How can a small protein hold on to a surface that is crowded with acidic side chains, yet also exposes hydrophobic groups and stretches of backbone? That is the problem posed by this site on a DUF4926 domain-containing protein from Mucilaginibacter, approached here with a 92-residue minibinder. All structures and binding effects below are computed estimates that await testing at the bench.

Target sequence: MNNEELIGQHVLVHPVLWDDPAEKNGEIGMITEADLADDVIRVKFEDQKYGFYGSDSLLVFRPSNDIYEQLKQNAGQLSAEQFKDLKNIALMLDYGKEPQLLKAMEMVRENPESLEDSMISLEDKLRNAEVRQVGR

Starting binder: RPYRGRRYRLPPRFTLRLDDGLRLNATPTVDDDGVIHAEFVDADSDAADDDDRLSIYVFFNPRTGLLGMGANQEASFETILEVARSFRRHLQ

Here is the predicted structure of the unmutated complex.
């Protein structure tokens, strides 16, 4: 994945990033510029302001197949509500258009129990893509 | 990972000169949670109003390694990259 492929993607700023009153932690934005070599990602928010982040500070969805595997492995450990939320998120990732994908991200923002099972850092996603490329 | 097992040596101030001649200065602080804050401001601005000066905020949590930056007005991406590089040089 390269700099241009990131532009236009929506991300969630890590909810526990810091306590600054002007912070965007837990806010959803769109990537407008990226420099992976220096690890700086420019994100535009709904209020037209910008933030700049390292890839570890931004969360993206896991592939839907990974979420389905979590559902299969952890079904007995999840509450009915958790199971339903993760299943709905995975369906939105597979079949949703941009408004549904953004809604899915809002659902995870408001339900932190689903965060770890449905999202990873952008840094981890980029690392996983490198491993799969090498493994070919 | 760069942030694991590493220390951040906080300088008393930052000074930065960019290739286009822009000069930025910051005096960092640490809040009660240990988060480092630095506001890089245009050293040569003669603007009467603080809102008219370019400023770039950097927030860094040395425990997690998470970094964020913001600007009060439009700044070139190249300027943002130089601020990030200058800040990260003090990570050991």
């Amino acid at each position: 994945m390269n700099n241009e492929e990131l532009i236009g993607q929506h991300v969630l700023v890590h909810p526990v990033l810091w306590d600054d009153p002007a912070e965007k932690n837990g806010e959803i934005g769109m990537i407008t510029e990226a420099d992976l070599a220096d690890d700086v990602i420019r994100v535009k928010f709904e209020d037209q302001k910008y933030g700049f982040y390292g890839s570890d500070s931004l969360l993206v969805f896991r592939p839907s197949n990974d979420i389905y595997e979590q559902l299969k492995q952890n079904a007995g450990q999840l509450s009915a509500e958790q199971f339903k939320d993760l299943k709905n998120i995975a369906l939105m990732l597979d079949y949703g258009k941009e408004p549904q994908l953004l809604k899915a991200m809002e659902m995870v923002r408001e339900n932190p129990e689903s965060l770890e099972d449905s999202m990873i850092s952008l840094e981890d996603k980029l690392r996983n893509a490198e491993v799969r490329q090498v493994g070919r | 990972r760069p942030y694991r097992g590493r220390r951040y040596r906080l300088p008393p101030r930052f000074t930065l000169r960019l290739d286009d001649g822009l000069r930025l200065n910051a005096t960092p602080t640490v809040d009660d949670d240990g988060v480092i804050h630095a506001e890089f401001v245009d050293a040569d601005s003669d603007a009467a109003d603080d809102d008219d000066r370019l400023s770039i905020y950097v927030f860094f949590n040395p425990r997690t390694g998470l970094l964020g930056m913001g600007a009060n007005q439009e700044a070139s991406f190249e300027t943002i990259l130089e601020v990030a590089r200058s800040f990260r040089r003090h990570l050991q």

Each variant is made from, and compared with, the baseline, meaning the best design so far. Edits always refer to the binder.

Binder R88, in helix 1, hydrogen-bonds to the backbone of target D38 and D39. What is the expected effect of R88S on binding? It is expected to diminish binding greatly. The variant cannot be placed reliably on the target. Serine is too short to reach as arginine does, and the starting design may have too little support elsewhere to absorb the change.

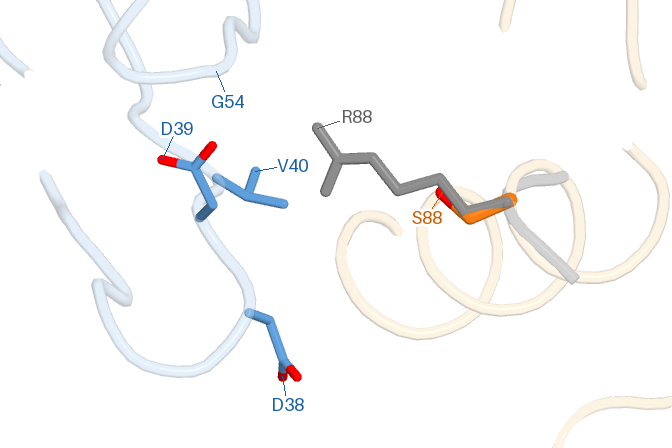
R88S beside target D38, D39 and V40, with the old side chain gray, the new one orange and target residues blue, as in all close-ups. Dashes in these pictures mark polar contacts in a single prediction; the text follows the consensus of the predictions, so the two can differ.

Binder Y3, in a loop, grazes target D56, while A84 in helix 1 grazes target V40. How does binding shift, if at all, with Y3D/A84E? It is predicted to shift downward, and the docking becomes uncertain. Both edits bring negative charge toward an acidic surface, so repulsion is plausible, though neither can be blamed individually.

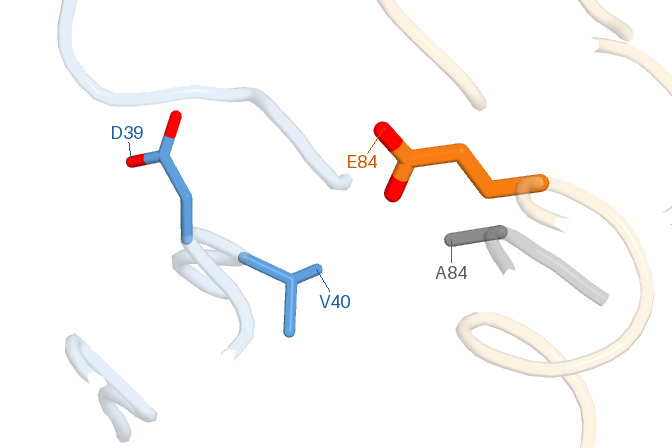
The A84E edit near target D39 and V40.

Binder F59, on strand 4, rests against target D20. Up, down or flat: how does F59Y affect binding? Flat, in the prediction. The tyrosine lies against target D19 and P21 instead, apparently trading one set of loop contacts for another of similar worth.

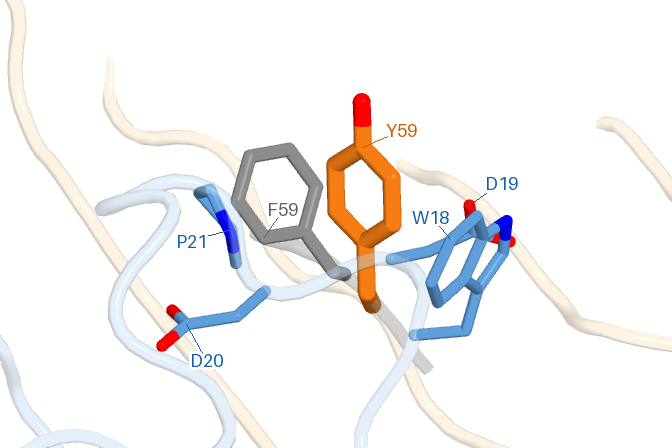
F59Y beside target D19, D20 and P21.

Binder L66, on strand 5, packs against target H14, L17, D56 and S57. F77, in helix 1, covers target E33, A34, D35, V40, R42 and F52. Does L66P/F77L compromise recognition of the target? Yes, predicted recognition suffers badly, and no dependable binding mode emerges. Proline could distort the strand and leucine could fit the broad patch poorly, but this pairing cannot separate the effects.

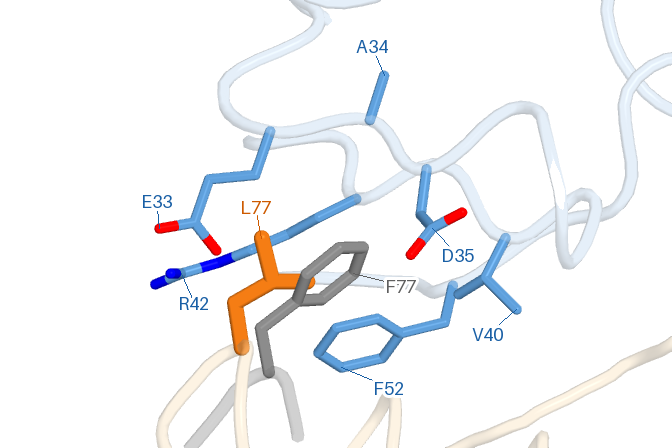
The F77L edit facing target E33, A34, D35, V40, R42 and F52.

Binder E74 sits in a loop, only just touching target R42. Does E74W show enhanced affinity over the baseline? No, predicted affinity is diminished, and the arrangement of the complex is in doubt. Tryptophan may be too bulky here, and it removes a charge that could attract the arginine.

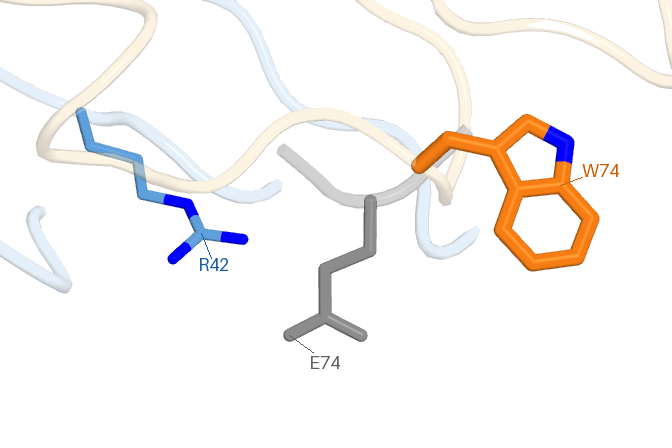
E74W near target R42, with the variant laid onto the earlier design's pose.

Binder F77 spans the target patch around V40 and F52. What should F77L do to binding on its own? It is expected to weaken binding sharply, again leaving no trustworthy placement. This edit therefore suffices for a large loss without L66P. Leucine's branched shape may suit the patch poorly, even though it is hydrophobic.

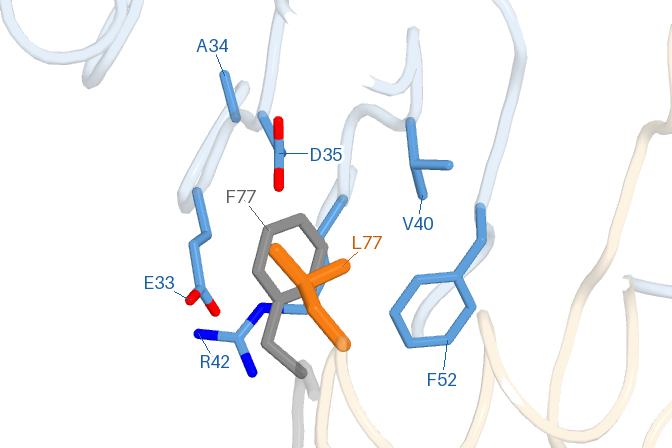
F77L alone, facing target E33, A34, D35, V40, R42 and F52.

Binder D33, in a loop, lies close to the like charge of target D19. Which way, if any, does binding move with D33H? It moves upward in the prediction, and this variant becomes the baseline. The histidine makes no lasting contact with the target, so the benefit probably comes from relieving repulsion.

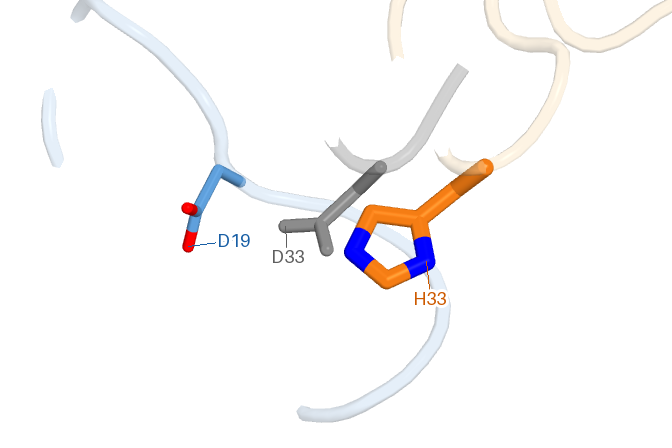
D33H near target D19.

Binder L67, on strand 5, uses its backbone to hydrogen-bond with the backbone of target G54 and with target S57. Does L67F send binding up, down or leave it flat? Up, by a large predicted margin, and the edit is carried forward. Both bonds persist. Elsewhere, binder Y57 gains a hydrogen bond to target D20, L66 exchanges target S57 for H14, and M69 loses its packing on target V40. The larger ring may settle the strand more favorably, though these contacts do not fully explain the size of the gain.

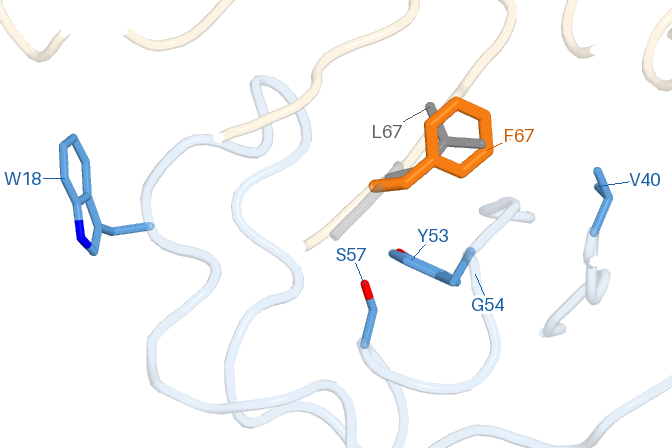
L67F with target W18, V40, Y53, G54 and S57.

Binder F77 now covers target E33, A34, D35, V40 and F52, and A84 still brushes target V40. Is recognition compromised by F77I/A84I? Yes, severely, according to the prediction, which finds no convincing way to dock the variant. Isoleucine at 77 may share leucine's poor fit, while at 84 it may crowd the interface. Their contributions remain unresolved.

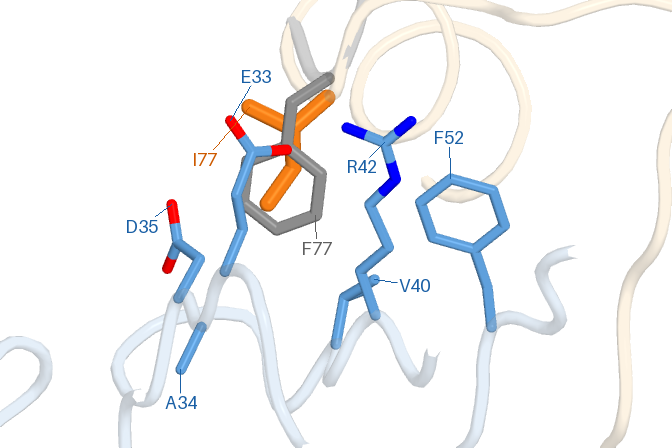
The F77I edit facing target E33, A34, D35, V40, R42 and F52.

In this baseline, binder F59 packs against target L17, D19, D20 and P21, while G68 on strand 5 scarcely reaches target F52 and Y53. Does F59M/G68A enhance affinity? Yes, predicted affinity is enhanced, and both edits join the baseline. Methionine keeps target L17, D19 and P21, while alanine packs against target D20 and Y53. Binder H37 replaces V35 against target D19, and F67 settles onto target G54, although the Y57 hydrogen bond and the contact of L66 with target H14 disappear. A flexible side chain and an added methyl group may fill the space better together, but neither is tested alone.

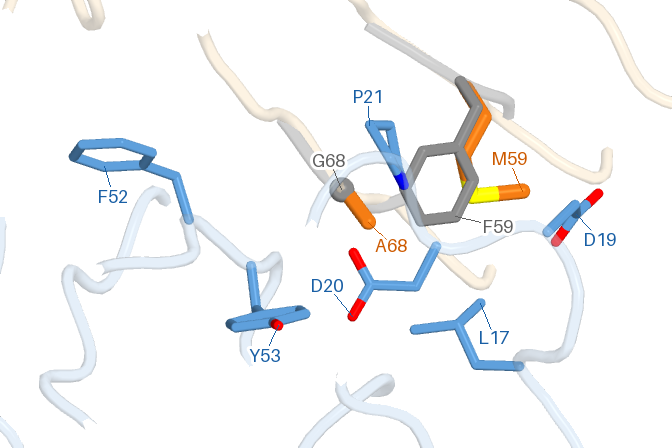
F59M/G68A among target L17, D19, D20, P21, F52 and Y53.

Binder R1, in the terminal loop, forms salt bridges with target D56, E123 and D124, and also lies near the like charge of target R127. What effect is expected from R1S? Essentially none is expected, so the baseline stays. Serine retains packing on target D56 and makes a backbone hydrogen bond with target E123. Salt bridges from a mobile terminus may be worth little, especially when partly offset by repulsion.

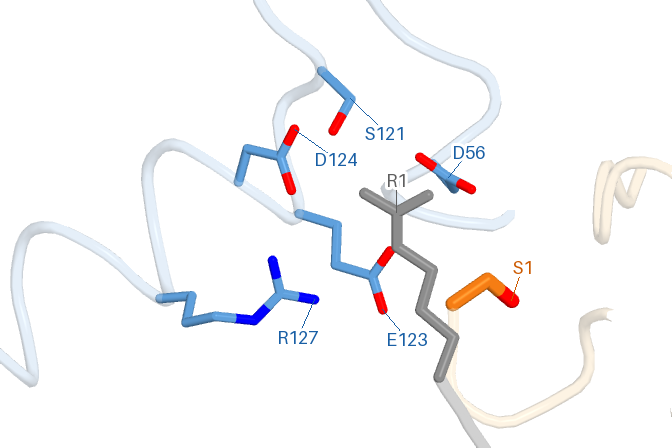
R1S near target D56, E123, D124 and R127.

Binder F67 packs on target G54 and hydrogen-bonds to G54 and S57. Also on strand 5, M69 packs on target F52 and pairs with its backbone. How does binding shift with F67V/M69K? It shifts far downward in the prediction. Valine only skims target Y53, G54 and S57, without the hydrogen bonds, while lysine keeps the backbone bond to target F52 but loses the packing. Binder M59 also leaves target L17, and R1 moves away from target D124 and R127. The strand probably sits less snugly, though the loss cannot be assigned to one edit.

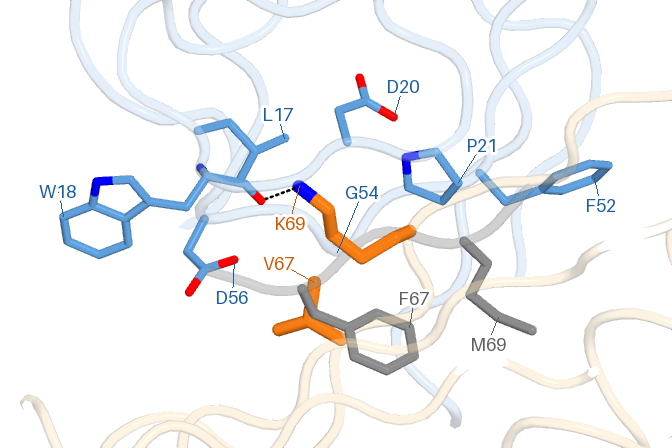
F67V/M69K with target L17, D20, F52, G54 and D56.

Binder R88 now adds a salt bridge with target D39 to its hydrogen bonds with the backbone of D38 and D39. Up, down or flat for R88K? Flat, as computed. Lysine keeps only the bond to the backbone of target D38, suggesting that the links to D39 contribute little in this baseline.

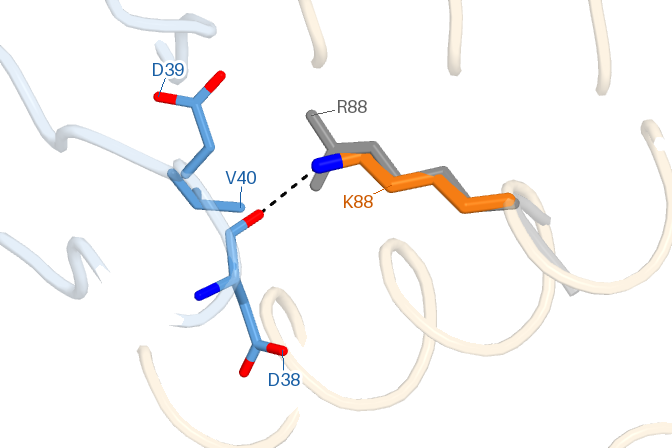
R88K beside target D38, D39 and V40.

Histidine is shorter than the binder arginine that reaches target D38 and D39, and is usually uncharged. Does R88H compromise recognition? No, predicted recognition is about unchanged. Histidine finds no steady partner, and binder R1 moves away from target D124 and R127. The rest of the interface seems able to hold without the contacts at 88.

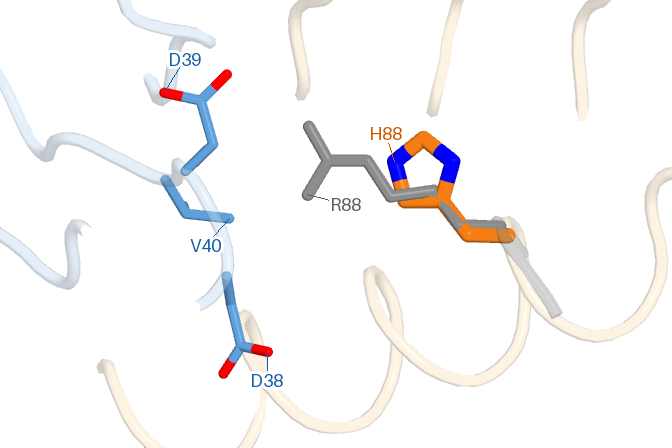
R88H beside target D38, D39 and V40.

Valine has no polar side-chain group to replace the bonds from binder R88 to target D38 and D39. Does R88V show enhanced affinity over the baseline? No, predicted affinity is comparable. Valine makes no persistent contact, binder L66 regains target H14, and R1 loses its bridge to target D124. The contrast with R88S may reflect a better-anchored baseline, although serine is not retested in it.

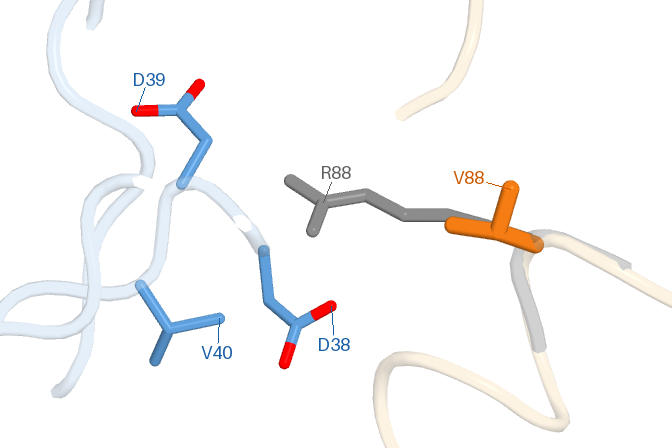
R88V beside target D38, D39 and V40.

Binder L66 currently lies against target L17, D56 and S57. What is L66H expected to do to binding? It is expected to make little difference. Histidine keeps target L17 and D56 and exchanges S57 for H14, while binder R1 loses its bridge to target D124. This partly polar patch seems to accept a polar ring as readily as leucine.

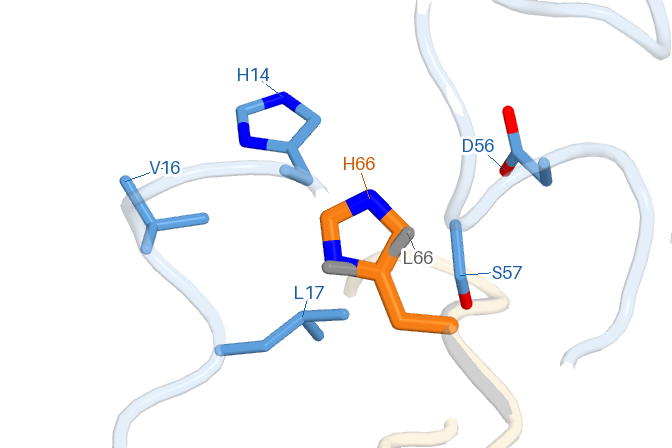
L66H among target H14, L17, D56 and S57.

Binder V35, on strand 3, makes only glancing contact with target D19. Does binding shift with V35T? It does not shift appreciably in the prediction. Threonine has a similar shape and stays just as peripheral, so its hydroxyl probably has little to offer.

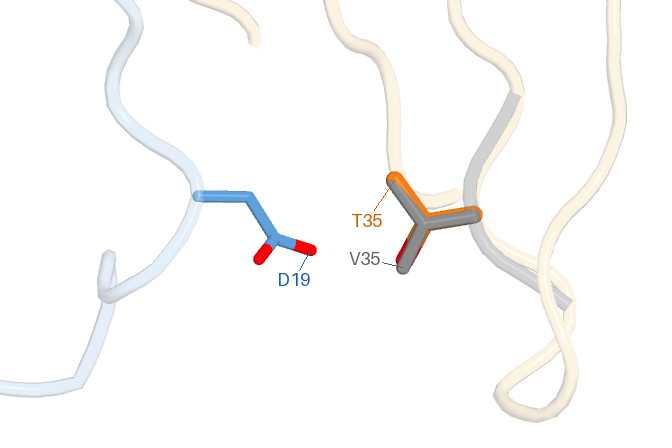
V35T near target D19.

Binder I80, in helix 1, packs against target F52. Is binding up, down or flat with I80Y? The prediction is flat. Tyrosine maintains that contact, while binder L66 picks up target H14 and M69 picks up target V40. There appears to be room for a ring, but no clear reward for it.

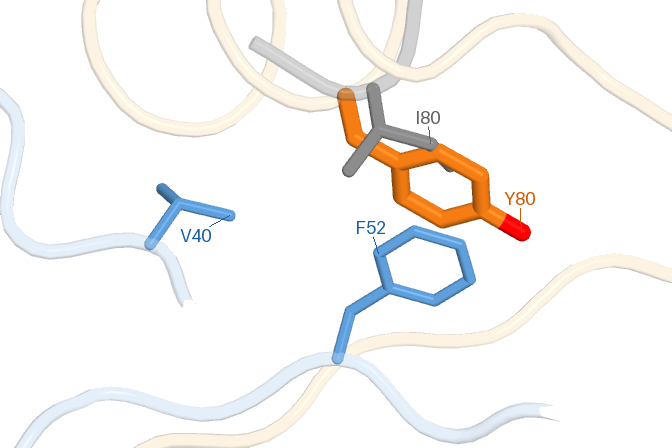
I80Y beside target V40 and F52.

Binder F77 lies across target E33, A34, D35, V40, R42 and F52. Does F77K compromise recognition? No, predicted recognition is essentially unaffected. Lysine only brushes target E33 and D35, but binder E74 gains a salt bridge with target R42, and L66 contacts target H14. Favorable charge may offset the lost packing, or this baseline may depend less on position 77 than earlier ones. Either way, a ring is not indispensable here.

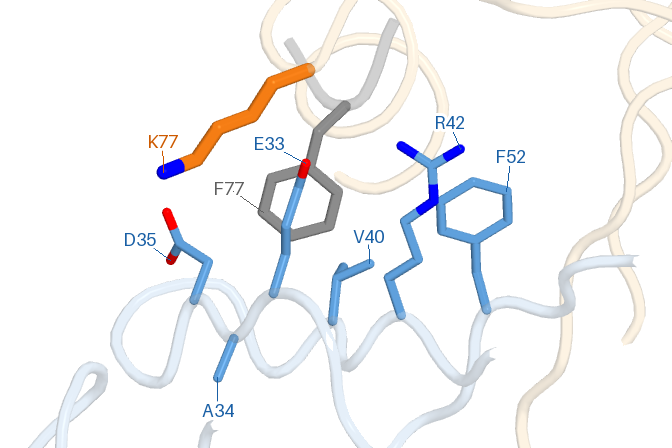
F77K facing target E33, A34, D35, V40, R42 and F52.

The best design overall carries D33H/F59M/L67F/G68A. It has a confidently modelled interface and is predicted to bind far better than the starting binder.

Final binder: RPYRGRRYRLPPRFTLRLDDGLRLNATPTVDDHGVIHAEFVDADSDAADDDDRLSIYVMFNPRTGLFAMGANQEASFETILEVARSFRRHLQ

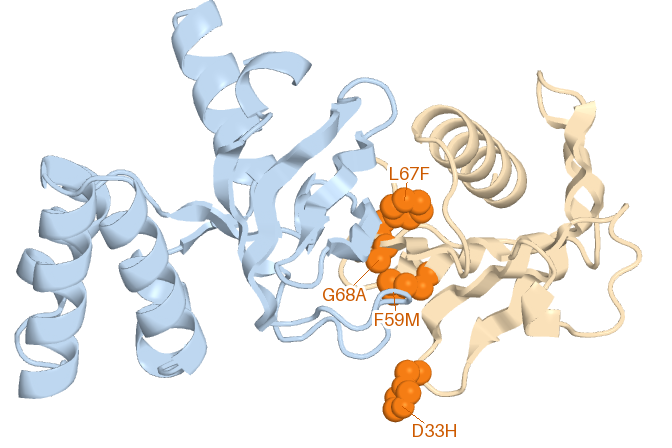
The final complex, with the target pale blue, the binder pale orange and side chains that differ from the start shown as orange spheres.

What, then, does this target want? The predictions favor a well-seated strand 5, with backbone hydrogen bonds from binder positions 67 and 69 to target G54 and F52. Phenylalanine at 67 gives the clearest single gain, and methionine at 69 supplies packing on target F52. Methionine at 59 and alanine at 68 are favored as a pair against the target loop from L17 to P21 and against Y53. Binder position 33 does better with histidine than with an acid facing target D19.

Helix 1 provides further packing through F77, I80 and L81, and R85 forms a salt bridge with target D38, although 81 and 85 are never varied. Phenylalanine suits 77, with lysine tolerated in the final baseline. That baseline also accepts the substitutions tried at 1, 35, 66, 80 and 88, so even prominent salt bridges can be dispensable.

The predictions argue against leucine at 77, tryptophan at 74 and, at least in the starting design, serine at 88. They also disfavor the combinations Y3D/A84E, F77I/A84I and F67V/M69K. Overall, they favor close packing around the paired strand, with no added negative charge facing the target's acidic residues.